Designing a nanobody against a bacterial GCN5-related N-acetyltransferase

A tryptophan on a strand near the N-terminus marks the binding site on this target, a bacterial GCN5-related N-acetyltransferase. Around it lie a helix with both charged and small nonpolar side chains, and a proline-containing loop.

Target sequence: MVMEWKHLDYVISDDKSLINPAAVHGFLRTSYWAADRSLEIVQKSIENSLCFGVYLDGEQVGFARAVTDGATTAFLADVIIEQSHRGRGLGKKVVAAAMEHPQIAELTHILKTKDAHGLYEQFGFIRSEFMIKRR

Starting nanobody sequence: QWQLVESGGGLVQAGGSLRLSCTASGFTFSEKSFAWYRQTAGNEREWVAFIFDSGDAGYAKSVKGRFTISRDNAKNTVYLQMNSLKPEDTAVYYCATLRIFAGGRSYWHWGQGTPVTVSS

Predicted starting complex, target first:
């Protein structure tokens, strides 16, 4: 299934064939959570996730993904907009598209955030307890 | 109490058009996003189209270019304009909106559905 949304001159799509792994890798290098992630790992994560791309005139300018079994839980990850395209509501739009996606809308949604709590609370996320085993 | 009431379904020839309506009550319409789903007997509901509170829309690949979702906040109504209908579009069409409960749980709230039959 392929879904497509418009926002201003941008298009948001869940079509994985449109995702450019090199572009996503470049976006993630600017993040605090994935700056050291290899292109190989980025590509594998795309292959195994529900993915959303943000496009302007066919060029990818943003990304989000959900790790999910399609049955119980969706882990929202790697929400990122290319720096020169920020401040236009794109992050909020791609999160809304992901959360209401037919495959995951009724599942438990989980994410980890350092500093975006206010954004996600607008979507009904609540703070909760986690345990992490780091590699 | 939240209600979604679909109307506008019926029998139509292939290549024809129908316009479905979904009238909402019991919540603040302008703050909600809406979806259209469809269902054939024995199958799970299939997503068709989605409209954000802003009016931005998304479509399943099978209907893109043929169907248009829209909203009229003054009438608390979501529309689905269905053009170039095909026999495979035959289904019961449901309007839906996501309801968030205490503790952050989300569930689709559904209308009763309106049947659409496209004859070849």
């Amino acid at each position: 299934m392929v879904m497509e949304w418009k926002h201003l001159d941008y298009v948001i799509s869940d079509d994985k064939s449109l995702i450019n792994p090199a572009a996503v890798h470049g976006f993630l290098r600017t993040s605090y959570w994935a700056a050291d992630r290899s292109l190989e790992i980025v590509q594998k994560s795309i292959e195994n996730s529900l993915c959303f791309g943000v496009y302007l005139d066919g060029e990818q300018v943003g990304f989000a993904r959900a790790v999910t079994d399609g049955a119980t839980t969706a882990f929202l990850a790697d929400v990122i907009i290319e720096q020169s395209h920020r401040g236009r509501g794109l992050g909020k739009k791609v999160v809304a598209a992901a959360m209401e996606h037919p495959q995951i809308a009724e599942l438990t949604h989980i994410l980890k955030t350092k500093d975006a709590h206010g954004l996600y609370e607008q979507f009904g996320f609540i703070r909760s307890e986690f345990m992490i085993k780091r590699r | 109490q939240w209600q979604l009431v679909e109307s506008g379904g019926g029998l139509v020839q292939a290549g024809g058009s129908l316009r479905l309506s979904c009238t909402a009550s019991g919540f603040t319409f302008s703050e909600k996003s809406f979806a259209w789903y469809r269902q054939t007997a024995g199958n799970e509901r299939e997503w068709v189209a989605f409209i954000f509170d802003s009016g931005d829309a998304g479509y399943a690949k099978s209907v893109k270019g043929r169907f248009t979702i829209s909203r009229d906040n003054a009438k608390n109504t979501v529309y689905l304009q269905m053009n170039s209908l095909k026999p495979e579009d035959t289904a019961v069409y449901y309007c839906a909106t996501l309801r968030i409960f205490a503790g952050g749980r989300s569930y689709w709230h559904w209308g009763q559905g309106t049947p659409v039959t496209v004859s070849s």

Each chain is numbered sequentially, without an antibody numbering scheme. All structures and outcomes here are computed predictions, and none was tested in the laboratory.

In the starting model, the binder's CDR2 residues Phe50 and Phe52 lay against target Trp5, while its framework residues Tyr37 and Trp47 met target Pro102. Each variant was made from, and compared with, the best design at that point, called the parent.

F50L and D56N, applied together in CDR2, yielded a predicted looser binder. In the parent, Phe50 rested on target Trp5 and Glu100, while Asp56 touched target Lys6, hydrogen-bonded to His7 and formed a salt bridge with Lys93. The variant could not be placed reliably on the target. Losing the ring, the charge or both may have been responsible.

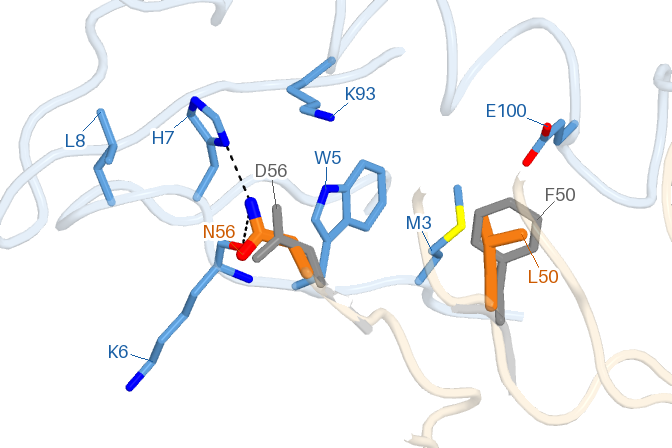
Binder edits F50L and D56N, with old side chains gray, new ones orange, and target residues including Trp5, His7, Lys93 and Glu100 blue. Here and below, any dashes link polar atoms that lie close in one sampled model; the text counts only contacts that most of the models share.

Under L98F, the modelled interface became weaker. Leu98 in CDR3 had nestled against target Ala105, and with phenylalanine there the binding geometry was uncertain. A rigid ring may have been too large for a space that suited leucine.

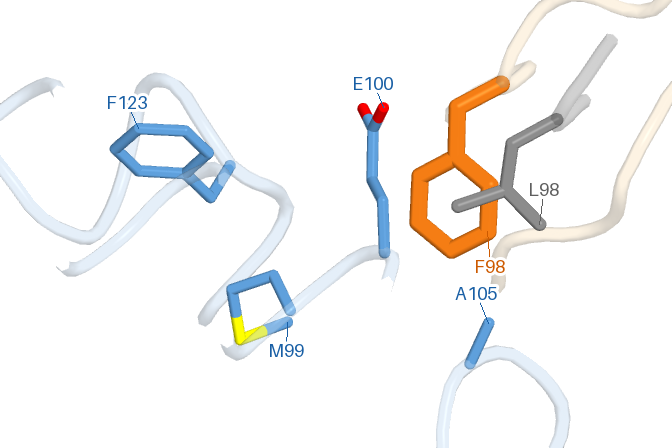
Binder edit L98F with target Met99, Glu100, Ala105 and Phe123.

Introducing D56R into the binder decreased its predicted affinity. No dependable arrangement of the complex emerged, but the edit put a positive charge where Asp56 had paired with target Lys93, close to Lys6. Both replacements of this aspartate removed its negative charge, which suggests that the basic patch favored an acidic partner.

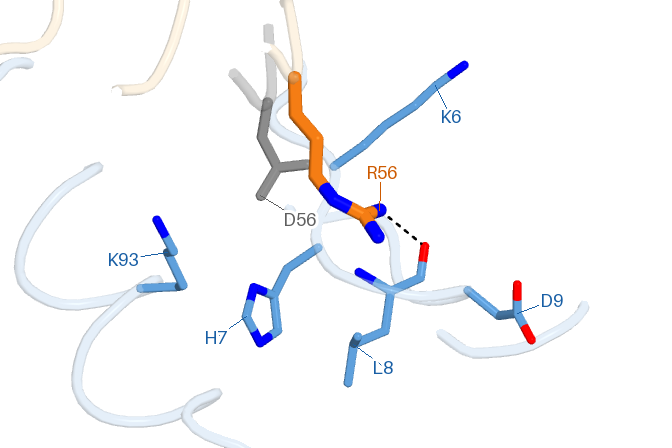
Binder edit D56R with target Lys6, His7, Leu8, Asp9 and Lys93.

S54K and G58V, placed in the parent's CDR2, shifted computed binding unfavorably. Ser54 had hydrogen-bonded to target Lys93, and Gly58 had grazed target Glu4 and Trp5. The new contacts could not be assigned with confidence. Lysine might repel Lys93, and valine might crowd the target strand, but the two effects were not separated.

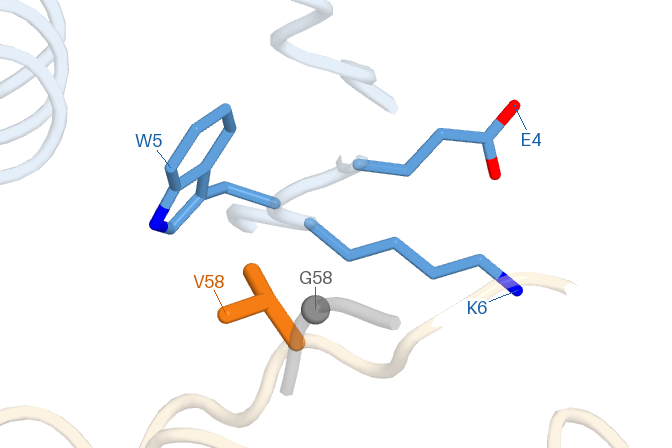
Binder edit G58V with target Glu4, Trp5 and Lys6.

L98D amounted to a downgrade in expected binding. It replaced the leucine lying on target Ala105 and left the binder's orientation in doubt. Burying a carboxylate against a methyl group is costly, and target Glu100 nearby could add repulsion. Together with L98F, this pointed to a preference for a medium-sized aliphatic side chain.

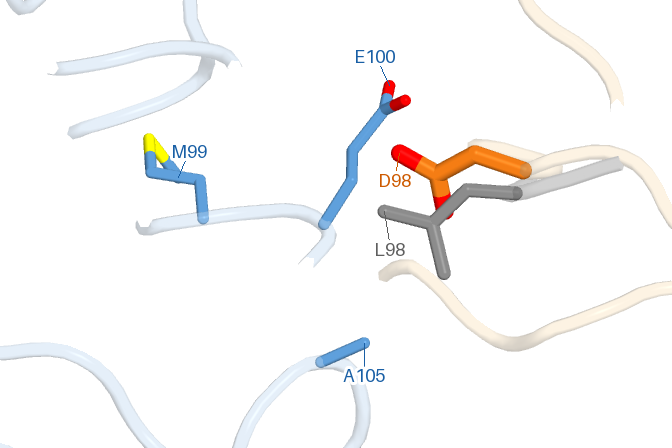
Binder edit L98D, laid onto the parent's pose, with target Met99, Glu100 and Ala105.

For G58V with W108N, the predicted interface was worse than the parent's. Trp108 in CDR3 had covered target Ala105 and Glu106 and made a backbone hydrogen bond to the latter. The variant gave no trustworthy complex. A small amide offers much less packing surface than an indole, although valine at binder position 58, beside the target strand, could equally have caused the loss.

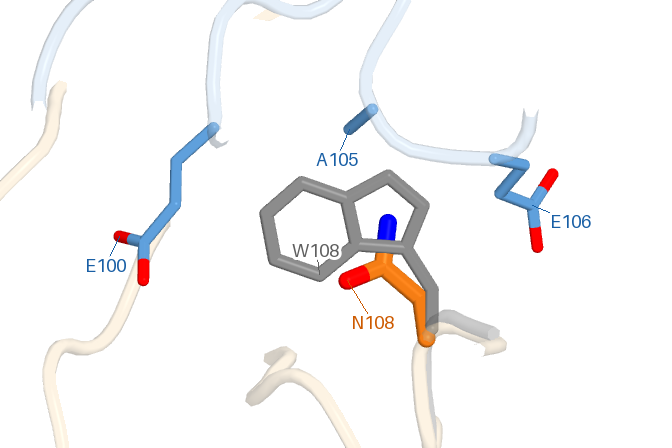
Binder edit W108N, laid onto the parent's pose, with target Glu100, Ala105 and Glu106.

S33N, applied to CDR1, yielded a binder predicted to be far tighter. Ser33 had scarcely reached target Glu100, whereas Asn33 both lay against it and hydrogen-bonded to it. Asparagine extends farther than serine, and its amide can donate a hydrogen bond to a carboxylate, so it probably closed a gap with suitable chemistry. This variant became the parent.

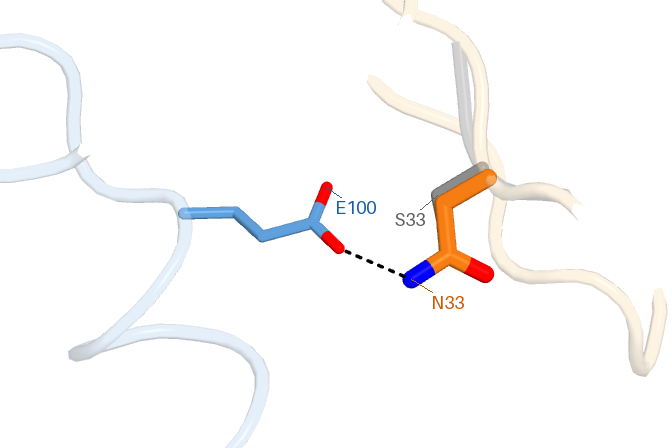
Binder edit S33N with target Glu100.

Under A57F, the computed interface became much weaker. Ala57 in CDR2 shared a backbone-to-backbone hydrogen bond with target Lys6. Phe57 kept that bond and added packing against the same lysine, so the contacts did not explain the large loss. An added contact need not mean a better design.

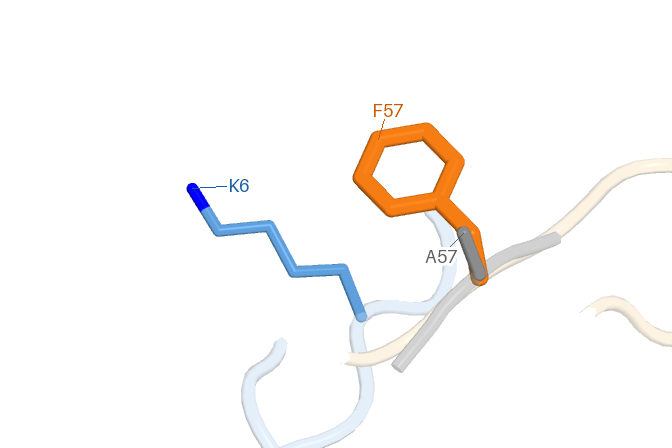
Binder edit A57F with target Lys6.

Introducing Y59K into CDR2 lowered the expected affinity. Both tyrosine and lysine made the same main-chain hydrogen bond with target Glu4, leaving no visible cause at the interface. The aromatic ring may have helped support the binder's own structure.

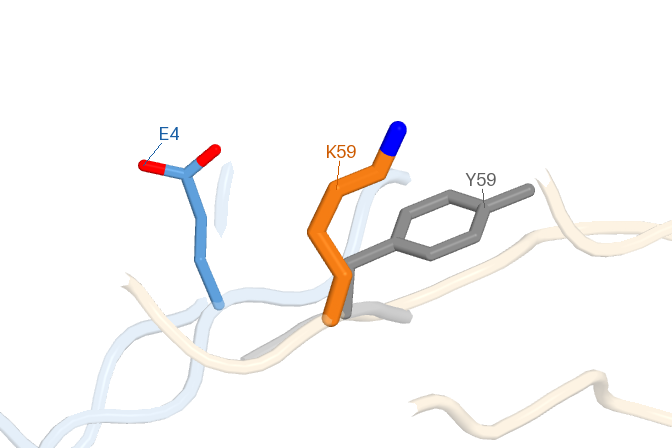
Binder edit Y59K with target Glu4.

G103R, placed in the parent's CDR3, moved predicted binding in an unfavorable direction. Arginine, like glycine, only brushed target Ile126, and elsewhere binder Lys61 lost its packing against target Val2. The long charged side chain found no partner, and replacing a flexible glycine may have altered how the binder sat.

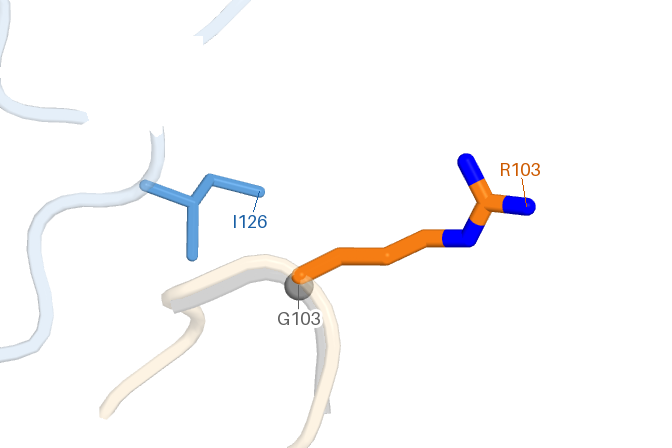
Binder edit G103R with target Ile126.

S54T counted as a downgrade in modelled binding. Threonine preserved serine's hydrogen bond to target Lys93, so the contacts offered no explanation. Its extra methyl group may have been awkward in this part of CDR2.

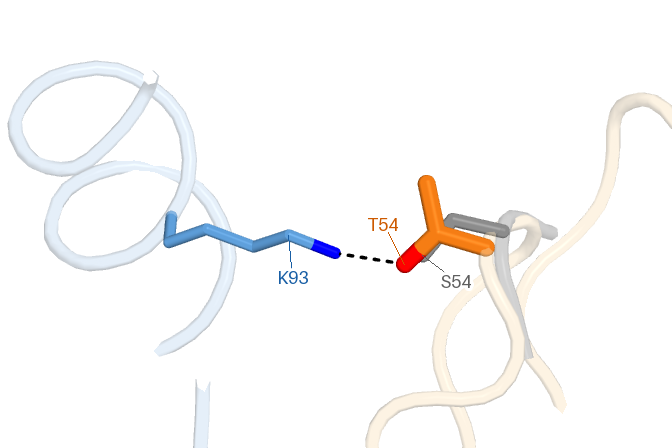
Binder edit S54T with target Lys93.

With S54D, the interface was predicted to be better than the parent's. The hydrogen bond to target Lys93 became a salt bridge, giving that lysine two acidic partners, binder Asp54 and Asp56. Charge complementarity was the likely reason, consistent with the poorer showing of neutral threonine and of the variant carrying lysine here. S54D was carried forward alongside S33N.

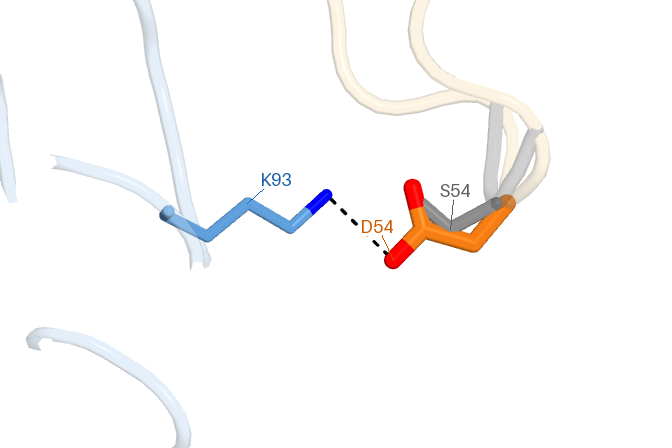
Binder edit S54D with target Lys93.

Y107R and W108F, applied together in CDR3, yielded a tighter binder in the model. Arg107, like the tyrosine before it, made only glancing contact with target Glu106. Phe108 retained the packing on target Ala105 and Glu106 and the backbone hydrogen bond, while binder Trp47 gained contact with target His101. Arginine might attract Glu106 at a distance, or the smaller ring might fit more comfortably, but neither edit was tried alone. Both entered the parent.

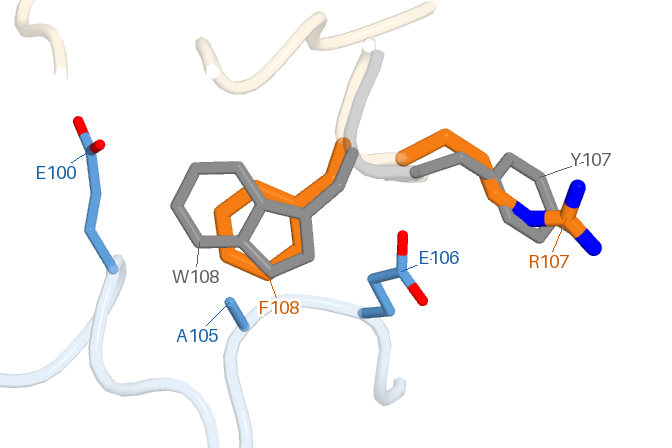
Binder edits Y107R and W108F with target Glu100, Ala105 and Glu106.

Under N33M, the predicted interface became far weaker. Methionine touched target Ala96 as well as Glu100, but lost asparagine's hydrogen bond to the glutamate. Binder position 33 thus seemed to need both reach and a hydrogen-bond donor: serine lacked the first, and methionine the second. Asn33 stayed.

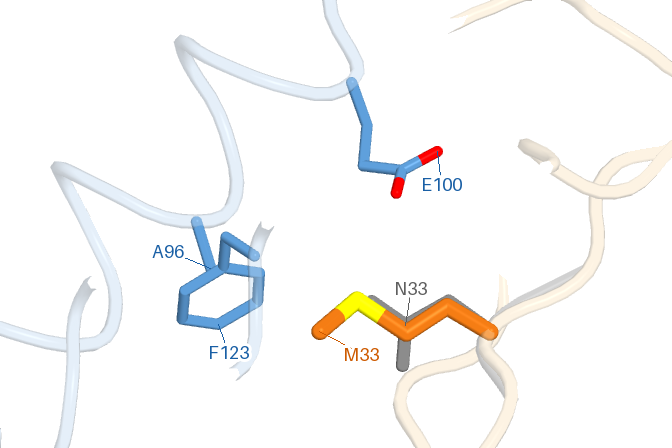
Binder edit N33M with target Ala96, Glu100 and Phe123.

Introducing A57T left the computed affinity about unchanged. Threonine maintained the backbone hydrogen bond with target Lys6, as alanine and phenylalanine had. This binder position apparently tolerated a small side chain much better than a bulky ring. The parent kept Ala57.

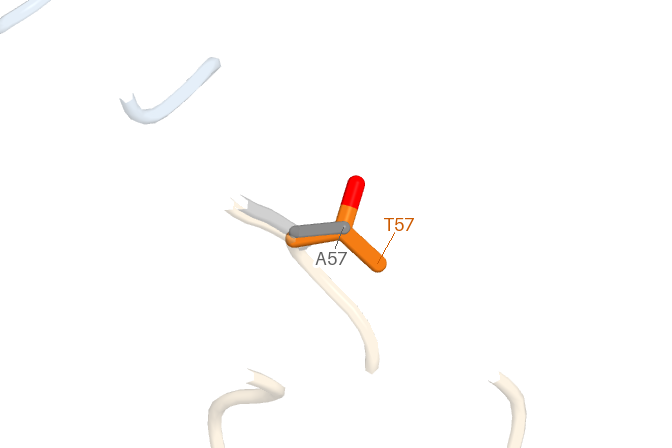
Close-up of binder edit A57T.

The best design overall combined S33N, S54D, Y107R and W108F. It was predicted to bind far better than the starting nanobody, and its interface was modelled with confidence.

Final sequence: QWQLVESGGGLVQAGGSLRLSCTASGFTFSEKNFAWYRQTAGNEREWVAFIFDDGDAGYAKSVKGRFTISRDNAKNTVYLQMNSLKPEDTAVYYCATLRIFAGGRSRFHWGQGTPVTVSS

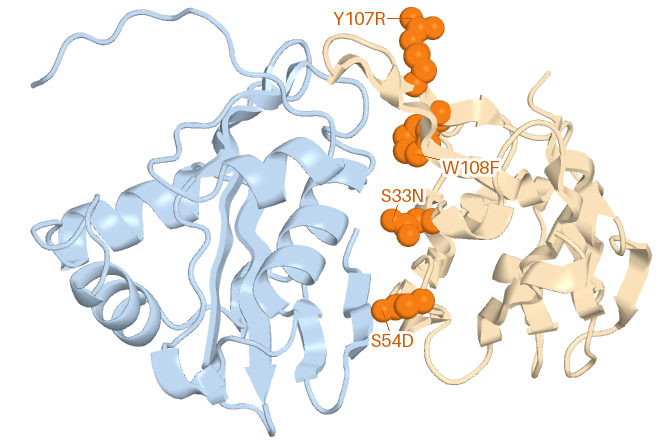
The whole final complex, with the target pale blue, the binder pale orange, and side chains that differ from the start as orange spheres.

The predictions favored a binder that matched the two charged residues it met on the target helix. Target Glu100 was best served by asparagine at binder position 33, the largest single gain, and target Lys93 by aspartates at positions 54 and 56. At target Ala105 and Glu106, the preferred CDR3 combined Leu98 with an aromatic residue at 108, best as Phe108 accompanied by Arg107. The favored design also kept Trp47, Phe50 and Phe52 around target Trp5, and Tyr37 on target Pro102. Its positions 57, 59 and 61 held the target's N-terminal segment through backbone hydrogen bonds, while Lys64 paired with target Glu4.

On the binder, the predictions argued against methionine at 33, threonine at 54, positive charge facing target Lys93, a bulky ring at 57 or 98, and an acid at 98. They also favored keeping Tyr59 and Gly103 over the basic residues tried in their place.